Designing a nanobody against a bacterial lipoyl-binding domain

An exposed β-strand poses a particular chemical problem: its backbone needs precisely placed hydrogen-bond partners, while the nonpolar side chains around it need cover. The target here, a bacterial lipoyl-binding domain-containing protein, offered such a strand beside loops bearing acidic residues.

Target sequence: MSSAGQILVVVPDLGDSVTEATLTHWLAAVGTIVESGEAIAEVEAEKVNIEIPVDTRVRIDRHLVAEGDRVIIGAAIAEVTPVD

Starting nanobody: EVQLLESGGGLVQPGGSLRLSCAASGRISSSYSIGWFRQAPGKGREFVATILLKFGVKYYGDSVKGRFTISRDNSKNTAYLQMNSLRAEDTAVYYCAAAHSRYSIYVSSEYYDYWGQGTQVTVSS

A model of the two together, with the target as the first chain:
Amino acid sequence: MSSAGQILVVVPDLGDSVTEATLTHWLAAVGTIVESGEAIAEVEAEKVNIEIPVDTRVRIDRHLVAEGDRVIIGAAIAEVTPVD
Amino acid sequence: EVQLLESGGGLVQPGGSLRLSCAASGRISSSYSIGWFRQAPGKGREFVATILLKFGVKYYGDSVKGRFTISRDNSKNTAYLQMNSLRAEDTAVYYCAAAHSRYSIYVSSEYYDYWGQGTQVTVSS
């Protein structure tokens, strides 16, 4: 089994019965390396913007959704590969 | 150090249900995810489901989506896998696993650091 596509970054619980958001901006391009805790995307729910970070140092392999797309809580938005 | 212990496996008829438990002890925190994998004889470990403890985000493998439900009880450091509408192909040893993760779903077993010993689920008429 290939390790590519084996780590999915997801939309976190945004609180208070929020069930969906809009992906407003990608902050990290495909192919870039981002550090642990850096945001890779911004979502908007009920006029609040929330940045979505990564857990570890990773390369962005794919964006799974486009800017402007609606996403539900828990949806996978990016595939990443750990580096180092 | 995290230690994991599965329970709840057994023999069940097709269409039946079982509930698996994964009790975690040691230094588990909301920064962990708890996942379930299964391994049928002669096959690799297949991703079943995971839950991110901090946010309660759940993710399911395609073969179990709609039939299995993962949940948690943080007061008891326990994750549960409710398995409904069981089929013969669900027969496997089920393992729980833990990884340090808040925002990511690891669908490959190689990214999980801690493992239980497994519990057998057999679906047979």

Every structure and binding outcome described here was predicted by computation, and none was measured. Numbering runs sequentially along each chain rather than by an antibody scheme.

In the starting model, the binder's CDR3 residues Y103, I105 and V107 paired their backbones with target V10, L8 and Q6, and CDR2 lay alongside. Each step changed the best design so far, called the parent sequence. Residues belong to the binder unless marked as the target's.

1. V57L lengthened a CDR2 side chain resting on target G74, and Y103F removed the hydroxyl from a ring lying against target P12, P53 and D55. Predicted engagement with the target fell sharply. No reliable complex emerged, so the effects of added bulk and a missing hydroxyl could not be separated.

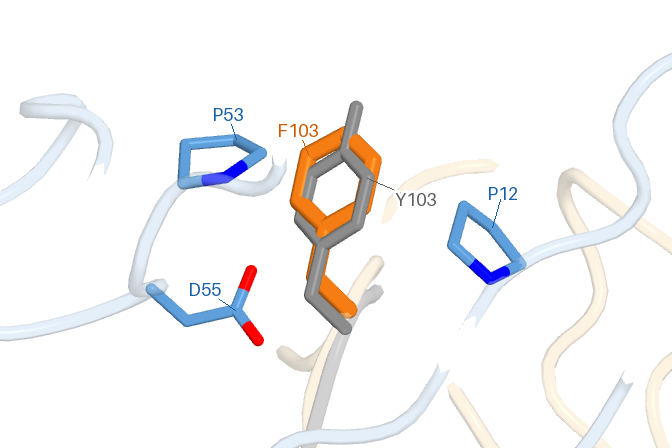
Y103F is shown near target P12, P53 and D55, with the old side chain gray, the new one orange and target residues blue. Dashes in these pictures mark polar contacts in a single prediction; only those that persist from model to model count as bonds in the text.

2. Y106F and Y111D changed two CDR3 tyrosines that touched target I7, with Y111 also reaching target P82. Against the parent sequence, predicted binding was judged far worse. The binder found no convincing position. Placing a carboxylate beside a nonpolar patch seemed the harsher change, although neither was tested alone.

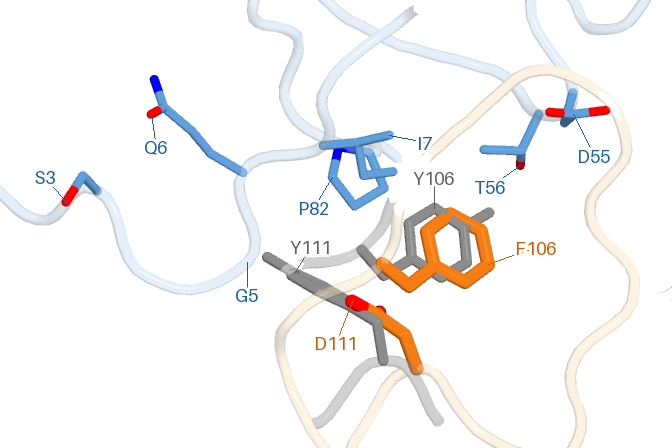
Y111D and Y106F are shown with target Q6, I7 and P82.

3. A99L and S101A altered the start of CDR3, where A99 had no lasting target contact and S101 only grazed target D55. The binder was predicted to hold on much more tightly, and both changes were carried forward. Contacts at these positions stayed the same and did not explain the gain; better internal support for the loop was one possibility.

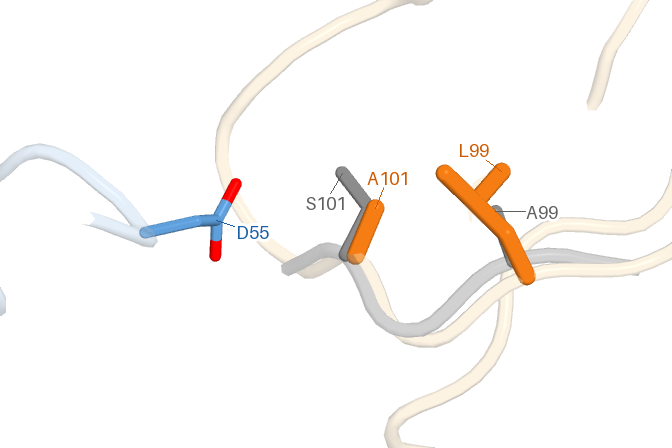
S101A and A99L are shown with target D55.

4. S31G changed a CDR1 residue outside the interface, and R102Q changed a CDR3 residue whose backbone hydrogen-bonded to target D55. Modelled engagement strengthened, making this the parent sequence. Q102 kept the backbone bond and G31 made no steady contact. The source of the gain was unclear, but a positive charge at 102 appeared dispensable.

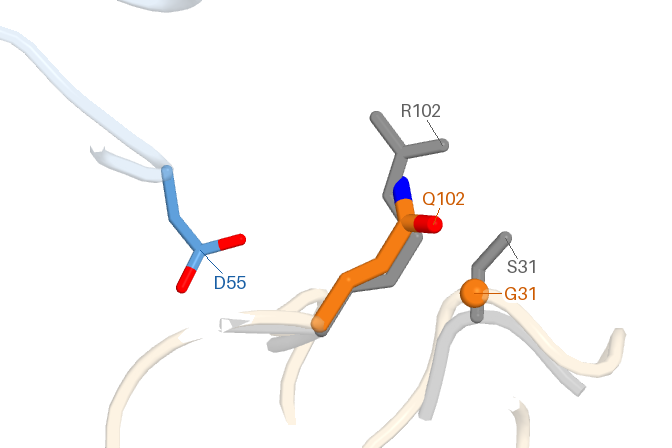
R102Q and S31G are shown with target D55.

5. I105A shortened the residue paired with target L8, while S108K replaced a CDR3 serine then hydrogen-bonded to target Q6. Computed binding was much poorer than the parent's. A105 kept its backbone pairing, but K108 merely leaned on target Q6. Although Y106 gained a bond to target D55, V57 and Y103 lost contact with target G74 and P12 respectively, suggesting that the binder had shifted.

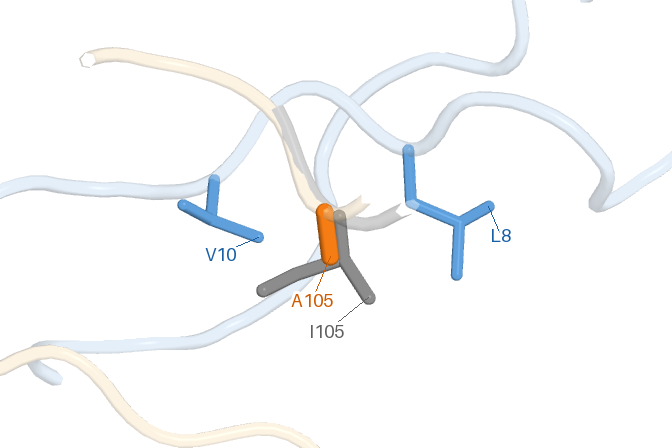
I105A is shown beside target L8 and V10.

6. Y59Q changed a CDR2 ring on target L8, and S104R a residue whose backbone bonded to target D55. Y106N and Y111F altered the rings on target I7. The expected hold was far looser than the parent's, and no dependable arrangement was found. Losing aromatic surface at 59 and 106, or crowding at 104, could have contributed.

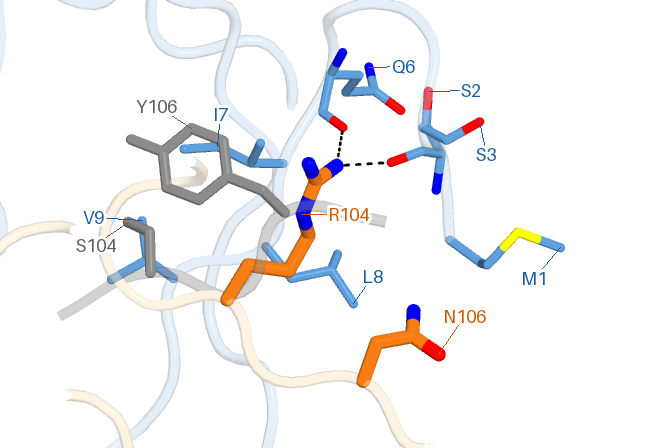
S104R and Y106N are shown along target Q6, I7, L8 and V9.

7. Y59R, Y103I, Y106A and Y111T replaced tyrosines that between them covered target I7, L8, P12, P53 and P82. Predicted engagement faded severely. The complex could not be placed with confidence, plausibly because the replacements lacked the broad ring faces that suit prolines and aliphatic side chains.

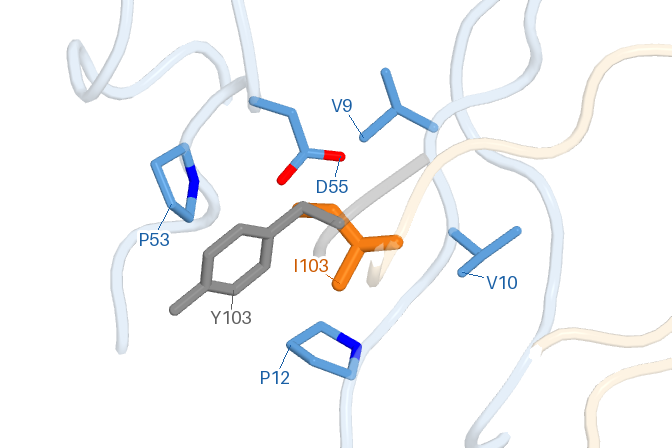
Y103I is shown among target V10, P12, P53 and D55.

8. I105V trimmed the backbone partner of target L8, and Y106I replaced a ring on target I7. Compared with the parent sequence, modelled binding was worse. V105 stayed paired and now touched target V10, while I106 still met target I7. The contacts offered no clear cause, though isoleucine may have covered the surface less fully than tyrosine.

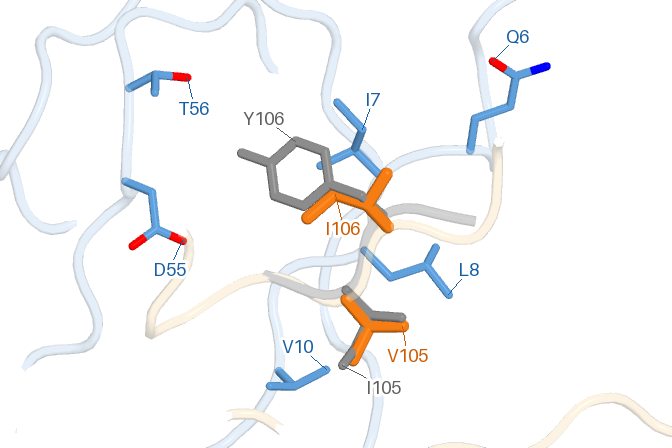
I105V and Y106I are shown with target I7, L8 and V10.

9. S30D added an acid at a noncontacting CDR1 position, and A101S restored serine where alanine brushed target D55. The binder was predicted to hold more loosely than its parent, even though S101 formed a hydrogen bond to target D55. Extra negative charge may have been unfavorable against this acidic target, but that change was not isolated.

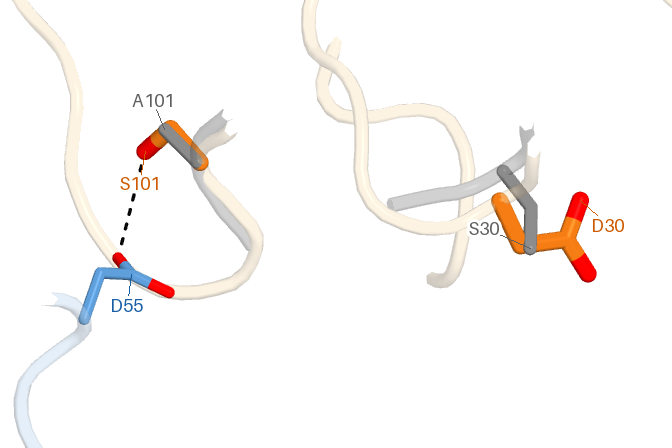
A101S and S30D are shown with target D55.

10. S104G and Y106G removed the side chains from residues contacting target D55 and I7, respectively. Computed engagement dropped steeply. G104 kept its backbone bond, but G106 hardly reached target I7, and V107 lost its pairing with target Q6 despite new packing elsewhere. The glycines probably left the loop too flexible, besides removing a ring.

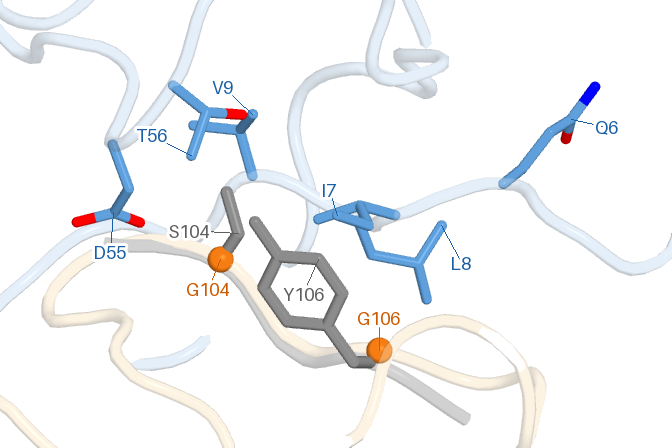
S104G and Y106G are shown with target Q6, I7 and D55.

11. I105F enlarged the residue paired with target L8, and Y111D replaced the ring spanning target Q6, I7 and P82. Predicted binding was judged far below the parent's. F105 settled against target L8 and V10, but D111 only skimmed target I7, V107 lost its backbone pairing, and Y103 no longer packed against target D55. The added nonpolar contact apparently could not offset these losses.

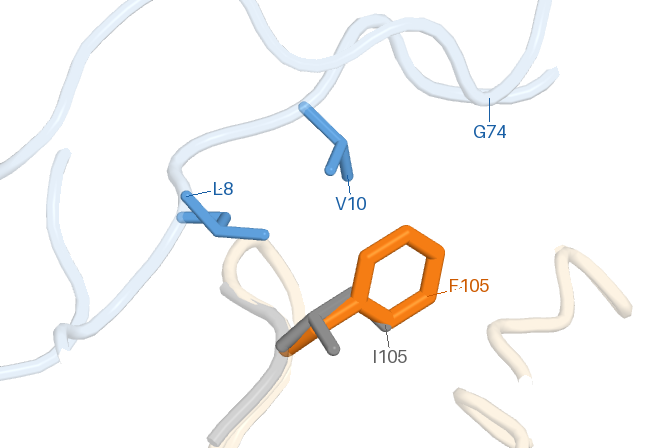
I105F is shown near target L8, V10 and G74.

12. I34M, K54R and H100R changed a noncontacting residue in each CDR, while S108G removed the serine bonded to target Q6. The modelled hold tightened, and all four changes entered the parent sequence. G108 only brushed target G5 and Q6, but E110 and Y111 now hydrogen-bonded to the backbone of target G5, against which Y111 also rested. Glycine may have let the loop turn closer, though the other changes could share the credit.

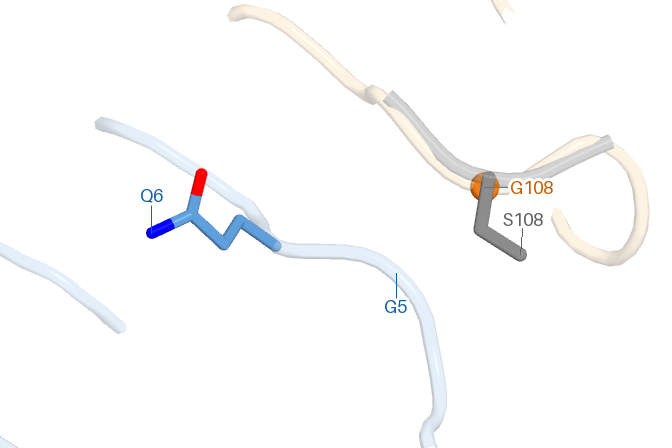
S108G is shown beside target G5 and Q6.

13. L52N changed a CDR2 residue grazing target V10, and S104G removed a hydroxyl then bonded to target D55. V107T and G108D altered the stretch along target G5 and Q6. Expected engagement weakened greatly. G104 kept only its backbone bond, N52 and T107 had no steady contact, and E110 lost its bond to target G5. Despite some new contacts elsewhere, one end of the paired strand seemed to have peeled away.

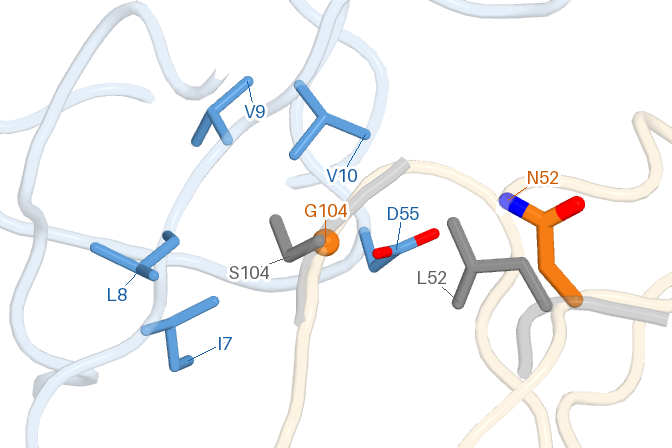
S104G and L52N are shown with target L8, V10 and D55.

14. L52Q replaced the leucine near target V10, and Y111D the tyrosine against target G5, I7 and P82. Relative to the parent sequence, computed binding was far worse. Q52 still grazed target V10, but D111 made only glancing contact, and V57 and Y103 slipped off target V10 and P12. Aspartate again looked too short and polar to replace the ring.

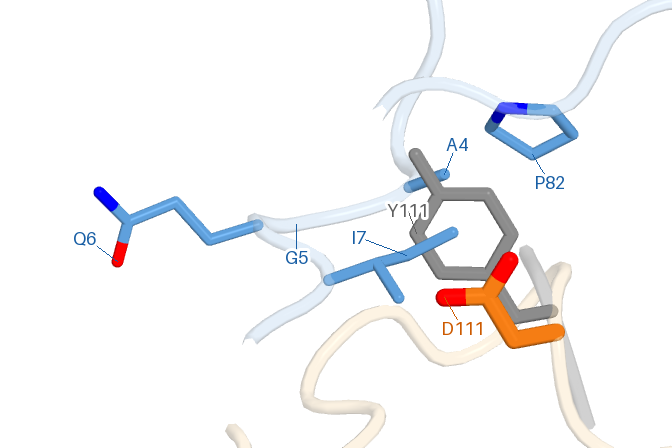
Y111D is shown with target G5, I7 and P82.

15. V57A shortened the valine on target V10 and G74, while Y111R put a positive charge in place of the ring over target I7 and P82. The predicted grip was much weaker than the parent's, with no trustworthy bound structure. Thinning the nonpolar contact at both ends of the site was a likely cause.

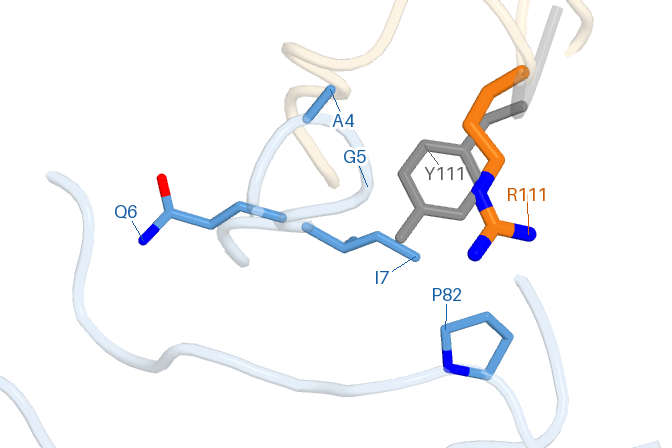
Y111R is shown with target G5, I7 and P82.

16. R54K and K58T changed noncontacting CDR2 residues, A101S the alanine beside target D55, and V107K the partner of target Q6. Modelled engagement remained about steady, and the parent sequence was retained. K107 kept the backbone pairing, which suggested that valine itself was not required. New hydrogen bonds from S101, K107 and G108 may have balanced the loss of the E110 and Y111 bonds to target G5 and of V57's contact with target V10.

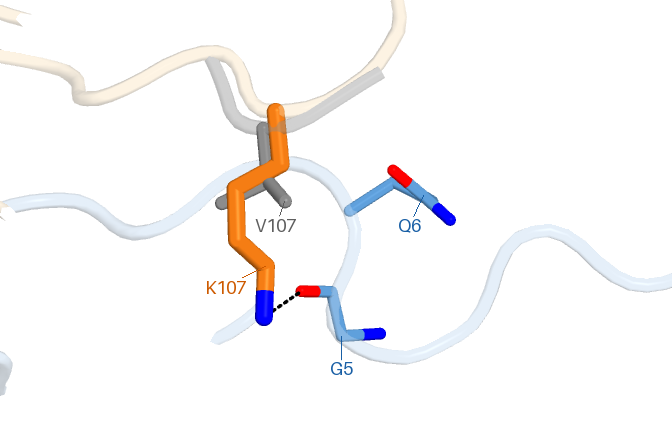
V107K is shown beside target G5 and Q6.

17. I28L changed a noncontacting CDR1 residue, and F55N the CDR2 ring on target P12 and D13. S104Y and Y106R replaced the contacts with target D55 and I7. Predicted binding was judged much worse than the parent's, and no credible complex formed. Losing two rings while forcing another into a serine's space probably spoiled the fit.

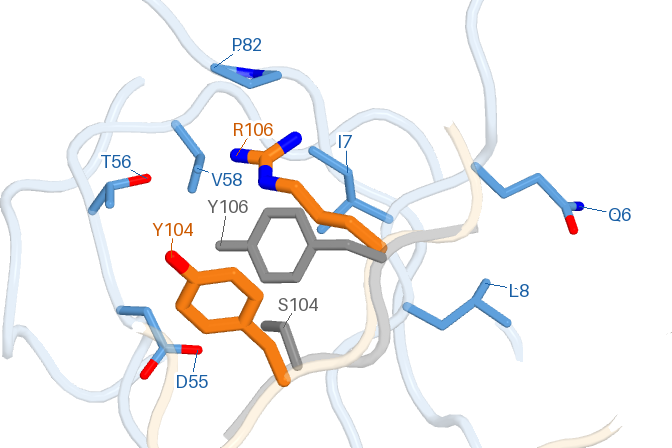
Y106R and S104Y are shown near target I7, L8 and D55, with the variant laid onto the parent's pose.

18. R100K exchanged basic residues outside the interface, and S104T added a methyl group to the serine bonded to target D55. Computed engagement declined sharply. T104 kept both backbone and side-chain bonding, while Y111 lost contact with target P82. That hardly explained so large a fall, though a branched residue at 104 may have strained the loop.

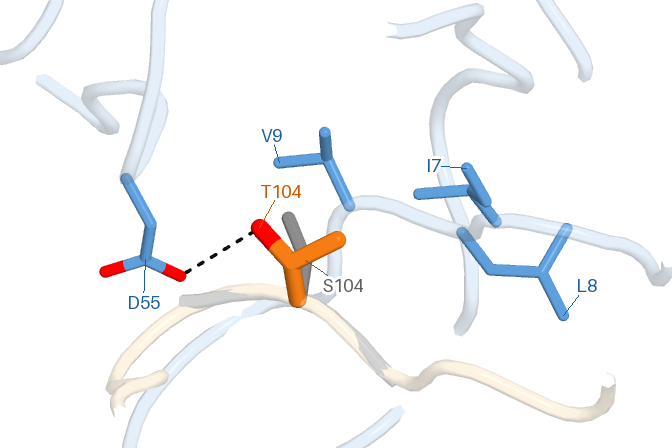
S104T is shown with target I7, L8, V9 and D55.

19. Y103S and Y111E removed the rings on target P12 and P53 and on target I7 and P82, respectively. S104T and G108I added bulk beside target D55 and Q6. The binder was expected to hold far more loosely than its parent. Its position was unresolved, consistent with losing aromatic cover at both ends of the paired segment.

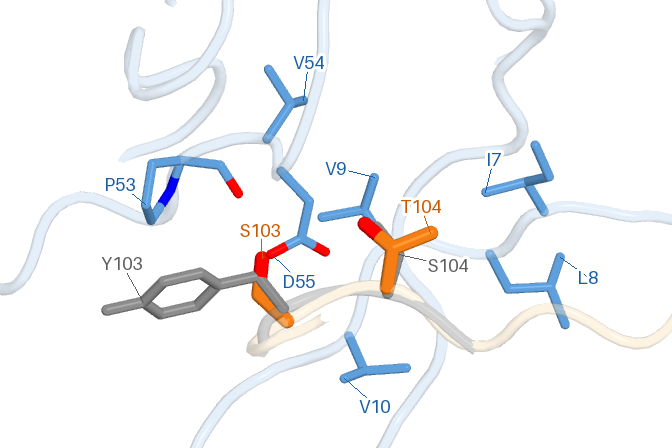
Y103S and S104T are shown near target V10, P53 and D55, with the variant laid onto the parent's pose.

The best design came from step 12 and was predicted to bind far better than the start, with a confidently modelled interface. It carried S31G, I34M, K54R, A99L, H100R, S101A, R102Q and S108G.

Final sequence: EVQLLESGGGLVQPGGSLRLSCAASGRISSGYSMGWFRQAPGKGREFVATILLRFGVKYYGDSVKGRFTISRDNSKNTAYLQMNSLRAEDTAVYYCAALRAQYSIYVGSEYYDYWGQGTQVTVSS

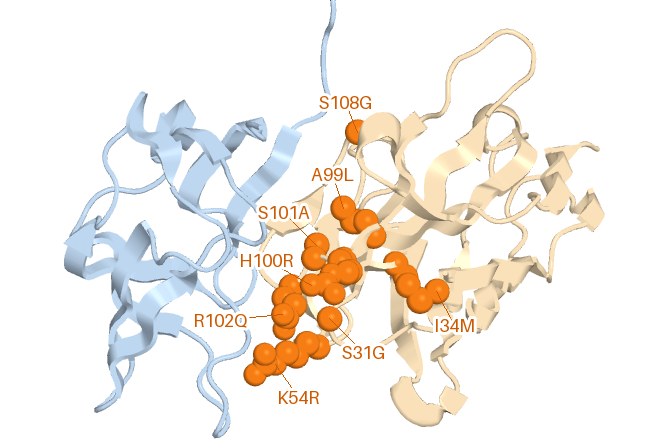
The final complex is shown with the target pale blue, the binder pale orange and side chains that differ from the start as orange spheres.

The predictions favored a CDR3 that paired through positions 103, 105 and 107 with target V10, L8 and Q6, while the backbone of 102 to 104 engaged target D55. Isoleucine at 105 and a small, unbranched serine at 104 were preferred, whereas 107 accepted lysine in one combination. They also favored tyrosines over the nonpolar patches: Y103 on target P12 and P53, Y106 on target I7, and Y111 on target G5, I7 and P82. In CDR2, F55, V57 and Y59 completed that cover.

Predicted gains came from changing residues around this core, including a glycine at 108, while keeping its main side chains. Because changes always came in groups, individual preferences remained inferences. The predictions disfavored variants that put charged or small residues in place of the rings, glycine at 104 or 106, or extra bulk at 104, and a new hydrogen bond alone was no assurance of a better design.